The target is a plasmid stabilization system protein from Burkholderiaceae; the sequence shown may be just one domain of it.

Target sequence: MTYRVRYTRAARADLVRLYQVLLEQDLDAAARALDAIHRGVDVLRTFPFTCRKAEGENPFLRELIVSFGSSGYVVLFEIEEGHTVAILAVRSQREEDYY

The binder is a nanobody (VHH) that starts as: QVQLVESGGGMVQPGGSLRLSCAASGFYVVFYDMSWVRRAPGKGPEWVSYISMLSLETDYADSVKGRFTISRDNAKNTLYLQMNSLKPEDTALYYCARLPDPDDPDSKPIWGQGTQVTVSS

Computed backbone of the complex, before any changes:
Amino acid sequence: MTYRVRYTRAARADLVRLYQVLLEQDLDAAARALDAIHRGVDVLRTFPFTCRKAEGENPFLRELIVSFGSSGYVVLFEIEEGHTVAILAVRSQREEDYY
Amino acid sequence: QVQLVESGGGMVQPGGSLRLSCAASGFYVVFYDMSWVRRAPGKGPEWVSYISMLSLETDYADSVKGRFTISRDNAKNTLYLQMNSLKPEDTALYYCARLPDPDDPDSKPIWGQGTQVTVSS
């Protein structure tokens, strides 16, 4: 069983802006970011409930951590009726590493 | 300006191969659902192939499964259709399309001008 993935306008805009930043700085990093996002979202198609819950009371609101090198993104998504995952937002992960 | 430009069509004998290209400008193809559609002489448009945003899913019309492959090169911002084992019934004008974003009610499909494929002995 697989979930259909959809992207809100906000999430698409987030992805475009983040990708553009990488393209301006490091073309190889931009390619690695796309590969990482692809693999991460592919997990959501099969195992969306394995991702951590987001803050708040909604148990269907989840976060996917997408890592590439020392950087990453946090993908906010919601598990919806009808085997659908809605990608709501994407933000850069500030990687501090030393908790 | 958003634009799609197809190329790579031509005349080929049955059993031959062609690779169509669709160069995009004004947007990144990786972030949209994209499709190939063809229009044979005297017929309406026929969907050929689909590739989802981030390339998570691909799908094909039954008439081309196993013979055609859709792909995309994100660095070149280009969509491809590899067509193998071509048949006379594949003769058509082939269009690349950016599909509407279902989460944007104002989103409309974007089409290229098409590239002609002719399969004839």

The site is mostly helical. It includes a largely hydrophobic patch (L15, V16, Y19, L23, L34), a more polar area around H38, D42 and R45, and an arginine-rich stretch running from a strand (R4 to Y7) to R9 and R12. The nanobody's CDR1 covers the patch, CDR2 lies between Y7 and the polar area, and CDR3 faces R6, R9 and R12. Numbering is sequential along each chain and follows no antibody scheme. All structures and binding outcomes here come from computed predictions of the interface, not from measurements.

## Variant 1: L56F

L56F in CDR2 is predicted to be harmless but brings no gain, so leucine stays. L56 rests against target H38, V41, D42 and R45, with a backbone hydrogen bond to R45. Phenylalanine keeps only the H38 contact, and binder N74 leaves target L34. The contacts do not explain why these losses cost so little.

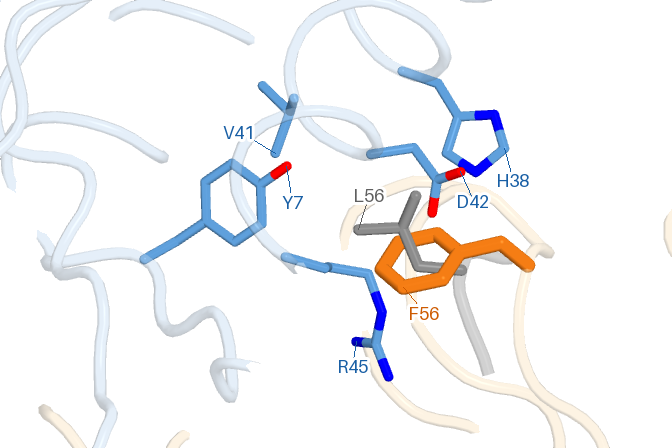
L56F near target Y7, H38, V41, D42 and R45, with the old side chain gray, the new one orange and target residues blue. These views use one predicted model apiece and draw its polar contacts as dashes; only those that persist from model to model count as bonds in the text.

## Variant 2: Y28L

In CDR1, Y28L is predicted to be very harmful and is dropped. The tyrosine lies against target V16, Y19, Q20 and L23. The leucine variant cannot be placed reliably on the target, so its contacts are unknown, though this surface may need a broad, flat ring.

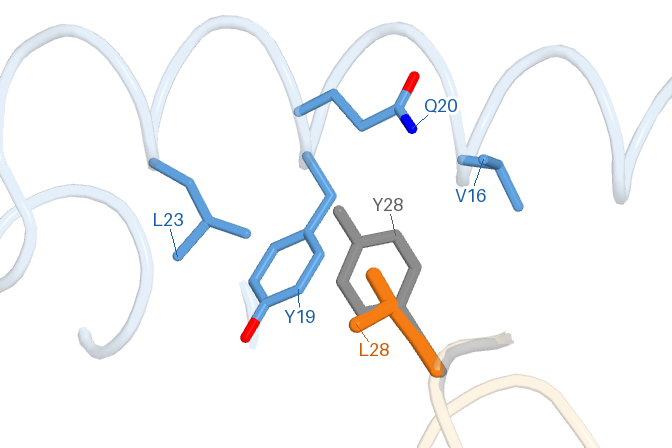
Y28L, laid onto the earlier design's pose, with target V16, Y19, Q20 and L23.

## Variant 3: Y28F

At the same position, Y28F is predicted to be helpful and gives the best design so far. Phenylalanine covers target V16, Y19, Q20 and L23 just as tyrosine does. The unchanged contacts leave the gain unexplained, but a ring without a hydroxyl may better suit this mostly nonpolar surface.

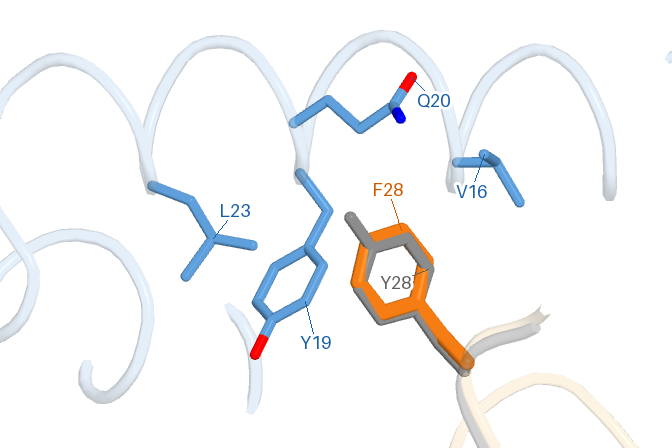
Y28F with target V16, Y19, Q20 and L23.

## Variant 4: L54F

The CDR2 mutation L54F comes out as harmful in the prediction. In the best design so far, L54 touches target Y7 and I37. Phenylalanine keeps Y7 but trades I37 for L15 and H38, while binder L56 loses target V41 and binder N74 loses target L34. The rigid ring may unsettle its neighbours, and it is not kept.

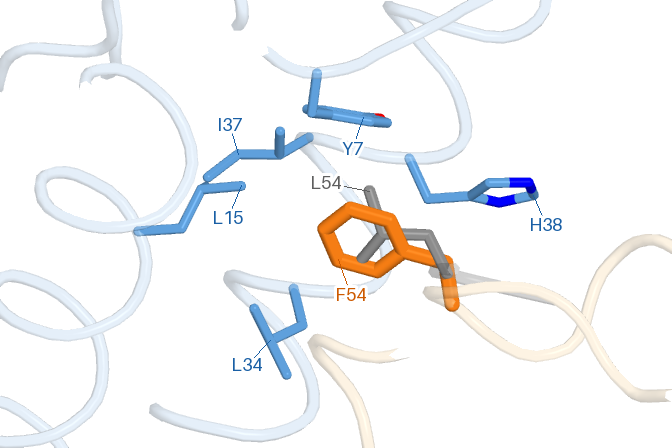
L54F with target Y7, L15, L34, I37 and H38.

## Variant 5: S55N

S55N, next along CDR2, is predicted to be harmful, so serine remains. Both side chains only graze target H38, and binder L56 even gains a contact with target V5. These contacts offer no clear reason for the setback.

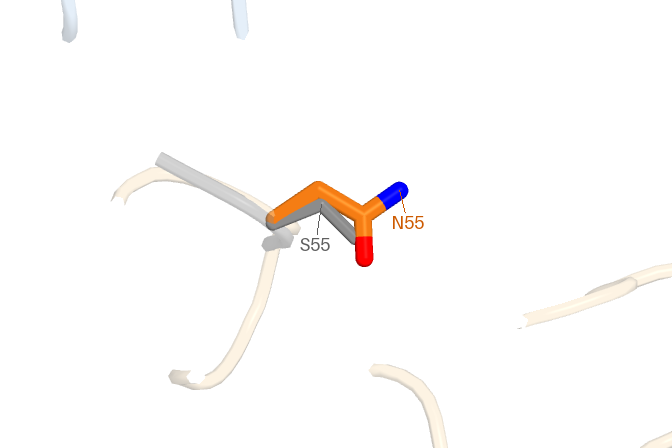
S55N, with no target residue near enough to be drawn.

## Variant 6: L56H

With L56H, the predicted effect is helpful, and histidine joins F28 in the best design so far. It retains leucine's contacts with target H38, V41 and D42 and the backbone hydrogen bond to R45. It also reaches target V5 and Y7 and forms hydrogen bonds to Y7 and D42. A compact ring with polar nitrogens seems to suit this mixed surface, outweighing the contacts lost between binder L54 and target I37 and between binder D103 and target T8.

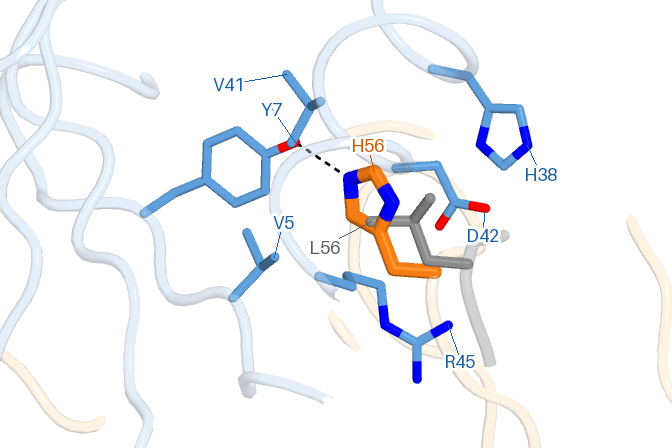
L56H with target V5, Y7, H38, V41, D42 and R45.

## Variant 7: Y32W and L54M

Together, Y32W in CDR1 and L54M in CDR2 are predicted to be helpful, and both are carried forward. W32 leans on target R12, as the tyrosine does. M54 keeps the contact with target Y7 and the backbone hydrogen bond to H38, and adds packing against L34, I37 and H38. Flexible methionine may mould itself to this surface, and tryptophan offers arginine a wider face, but neither mutation is tested alone, so the credit cannot be divided.

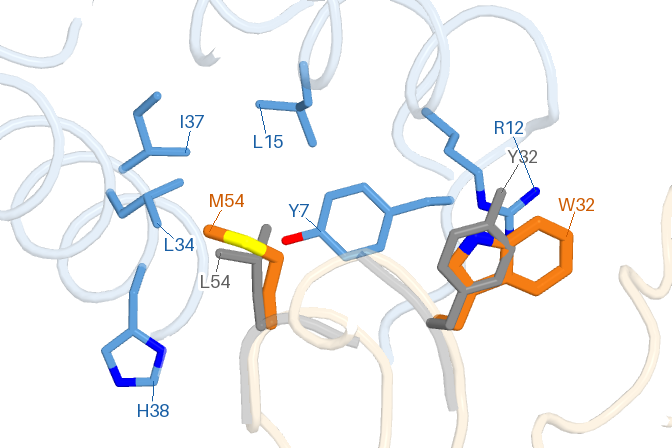
L54M and Y32W with target Y7, R12, L15, L34, I37 and H38.

## Variant 8: M53W

M53W in CDR2 is predicted to be very harmful and is set aside. Tryptophan holds methionine's contacts with target Y7 and R12 and adds L15. However, binder W32 loses target R12, binder M54 loses target Y7 and I37, and framework A75 now meets target L27. The bulky ring probably shifts how the whole nanobody sits.

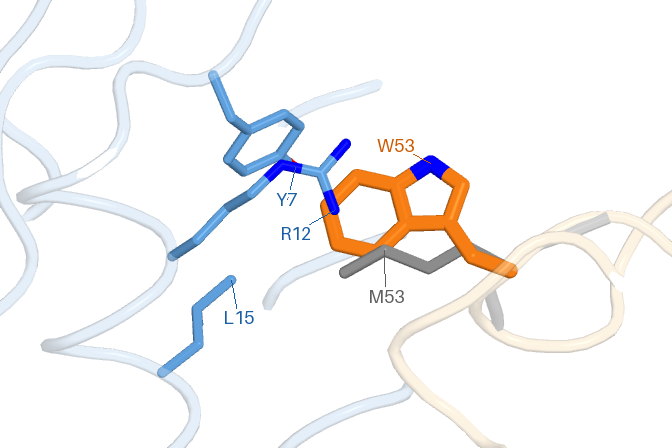
M53W with target Y7, R12 and L15, the old binder laid onto the new pose.

## Variant 9: E57Q

The prediction for E57Q in CDR2 is harmless, with no real improvement, so glutamate stays. By now E57 only brushes target R4. Glutamine packs against R4 and forms a hydrogen bond to the backbone of target V5, but added contacts at this edge appear to matter little.

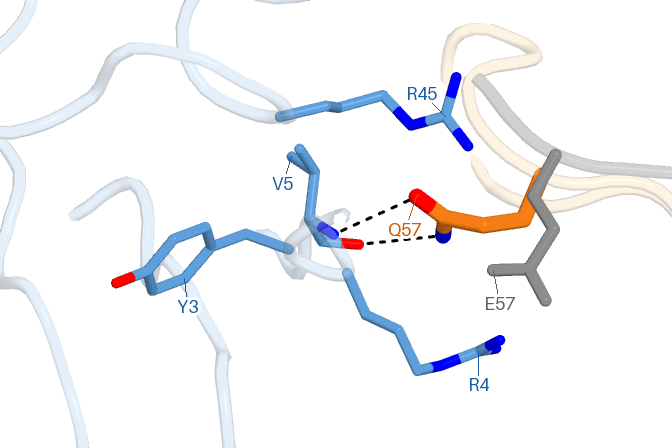
E57Q with target Y3, R4, V5 and R45.

## Variant 10: H56Y

H56Y is predicted to be harmful and is not adopted. Histidine's packing and its hydrogen bonds to target Y7, D42 and R45 disappear, leaving tyrosine just skimming D35 and H38. Binder M54 gains target L15, but binder M53 and N74 lose target R12 and L34, respectively. Tyrosine is probably too long for the space that histidine fills.

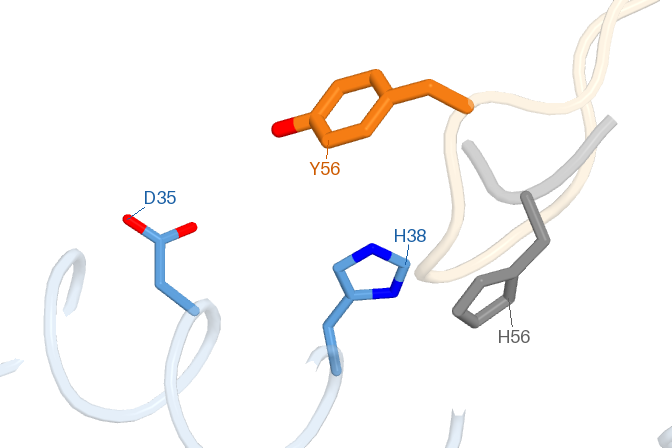
H56Y with target D35 and H38, the old binder laid onto the new pose.

## Variant 11: H56L

Restoring the starting residue with H56L is harmful in the prediction, so H56 remains. Leucine touches target V5, H38 and D42 and keeps the backbone hydrogen bond to R45. It gives up packing on Y7 and V41 and the hydrogen bonds to Y7 and D42, which supports the idea that histidine's polar atoms contribute here.

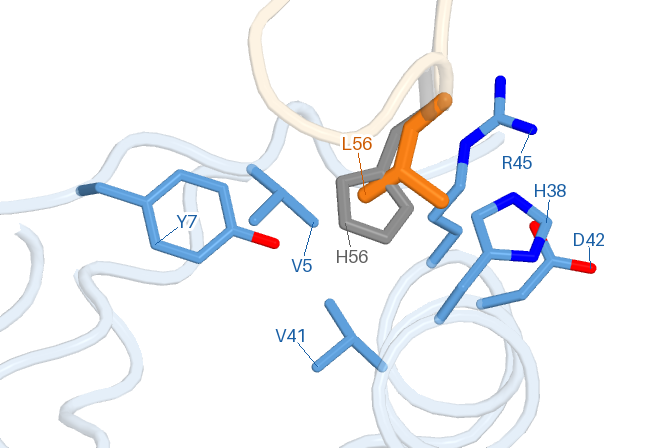
H56L with target V5, Y7, H38, V41, D42 and R45.

## Variant 12: M54D

M54D is predicted to be very harmful, and methionine is retained. Aspartate still touches target H38 but loses Y7, L34 and I37. It forms a salt bridge with target R45 while sitting near the like charge of D42. Binder H56 gains packing on R45 but loses target V5 and its hydrogen bond to Y7, and binder W32 leaves target R12. The salt bridge apparently cannot make up for charge repulsion and lost hydrophobic packing.

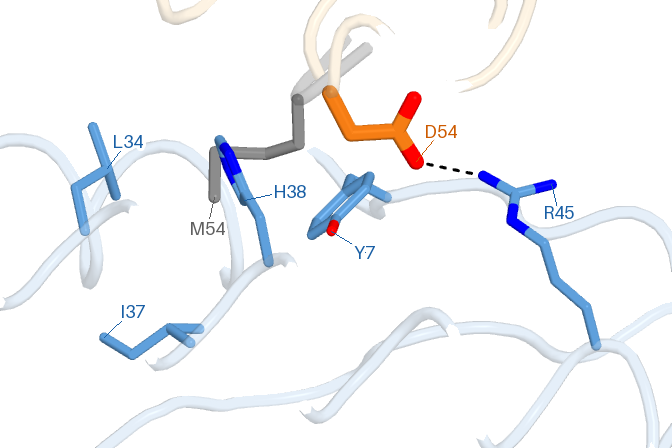
M54D with target Y7, L34, I37, H38 and R45.

## Variant 13: F31I and D103E

Combining F31I in CDR1 with D103E in CDR3 is predicted to be very harmful, and neither is kept. Isoleucine preserves the backbone hydrogen bond to target R12 and touches R12, L15 and V16, but falls short of Y19 and L34, which phenylalanine covers. E103 keeps the salt bridge with target R6, swapping a hydrogen bond to the R9 backbone for contact with T8. Elsewhere, binder M54 gains target L15 and binder N74 loses target L34. The missing ring is a plausible cause, though the two mutations are not separated.

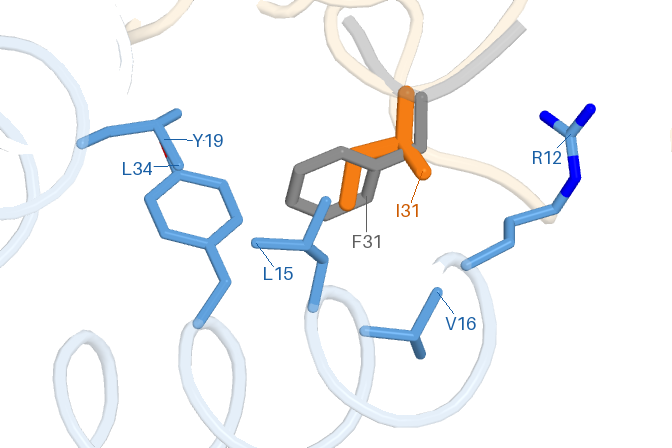
F31I with target R12, L15, V16, Y19 and L34.

## Variant 14: S55T and D101N

The pair S55T in CDR2 and D101N in CDR3 has a very harmful predicted effect and is discarded. Threonine rests on target H38, which serine only grazes. N101 still touches target R12 but, being neutral, loses the salt bridge. Binder D103 gains packing on target R6, while binder W32, M54 and H56 lose target R12, I37 and V5, respectively. The lost charge may be responsible, but S55T could also contribute.

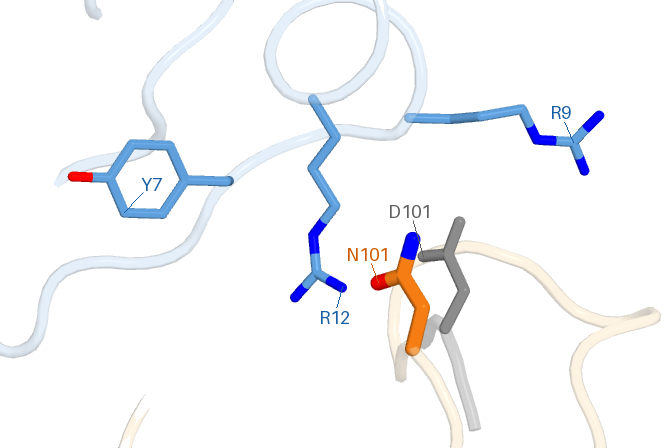
D101N with target Y7, R9 and R12.

## Variant 15: S55I

S55I is predicted to be harmful, leaving the best design so far unchanged. Like serine, isoleucine hardly meets target H38, but neighbouring binder H56 loses its contact with that residue. Since asparagine also fares poorly here, a small side chain may help the loop hold its shape.

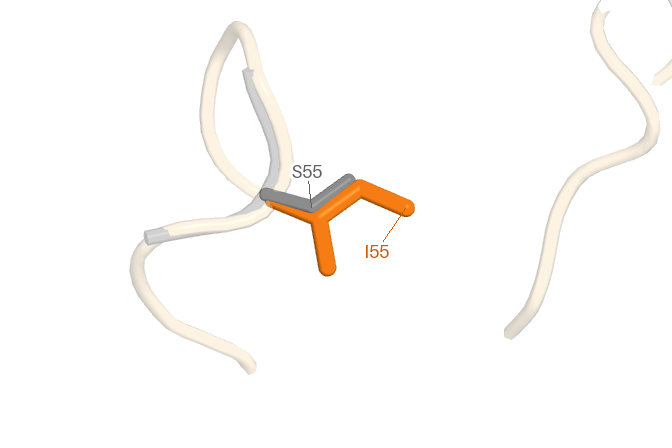
S55I, with no target residue near enough to be drawn.

## Variant 16: F28S

For F28S in CDR1, the predicted effect is very harmful. Phenylalanine spans target V16, Y19, Q20 and L23, whereas serine makes only a glancing contact with Y19. Taken with the leucine result, this suggests that the position needs a large aromatic surface.

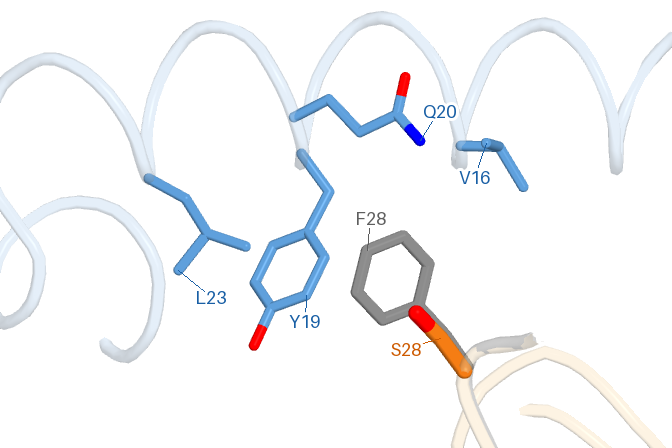
F28S with target V16, Y19, Q20 and L23.

## The final design

The best design overall is variant 7, which carries Y28F, Y32W, L54M and L56H. It is predicted to bind far better than the start, and its interface is modelled with confidence.

Final sequence: QVQLVESGGGMVQPGGSLRLSCAASGFFVVFWDMSWVRRAPGKGPEWVSYISMMSHETDYADSVKGRFTISRDNAKNTLYLQMNSLKPEDTALYYCARLPDPDDPDSKPIWGQGTQVTVSS

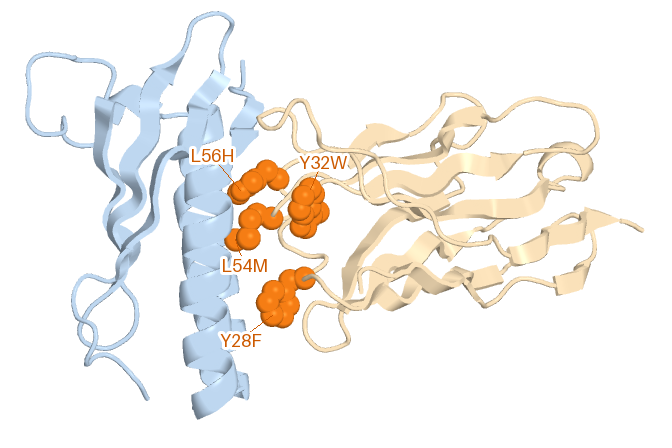
The whole final complex, with the target pale blue, the binder pale orange and the side chains that differ from the start as orange spheres.

## What this target wants from a binder

The predictions favor aromatic CDR1 residues over the target's hydrophobic patch: phenylalanine at binder position 28 and probably at 31. In CDR2 they favor methionine over tryptophan at 53, a small serine at 55, and histidine at 56 to hydrogen bond with target Y7 and D42. Flexible, nonpolar M54 and aromatic W32 are favored as a pair. In CDR3, the acidic D101, D103 and D104 match target R12, R6 and R9, although none is tested alone.

The predictions argue against leucine or serine at 28, a rigid ring or negative charge at 54, larger side chains at 53 and 55, and replacing H56 with tyrosine or leucine. A new contact is of little use when it comes at the expense of those the neighbouring residues already make.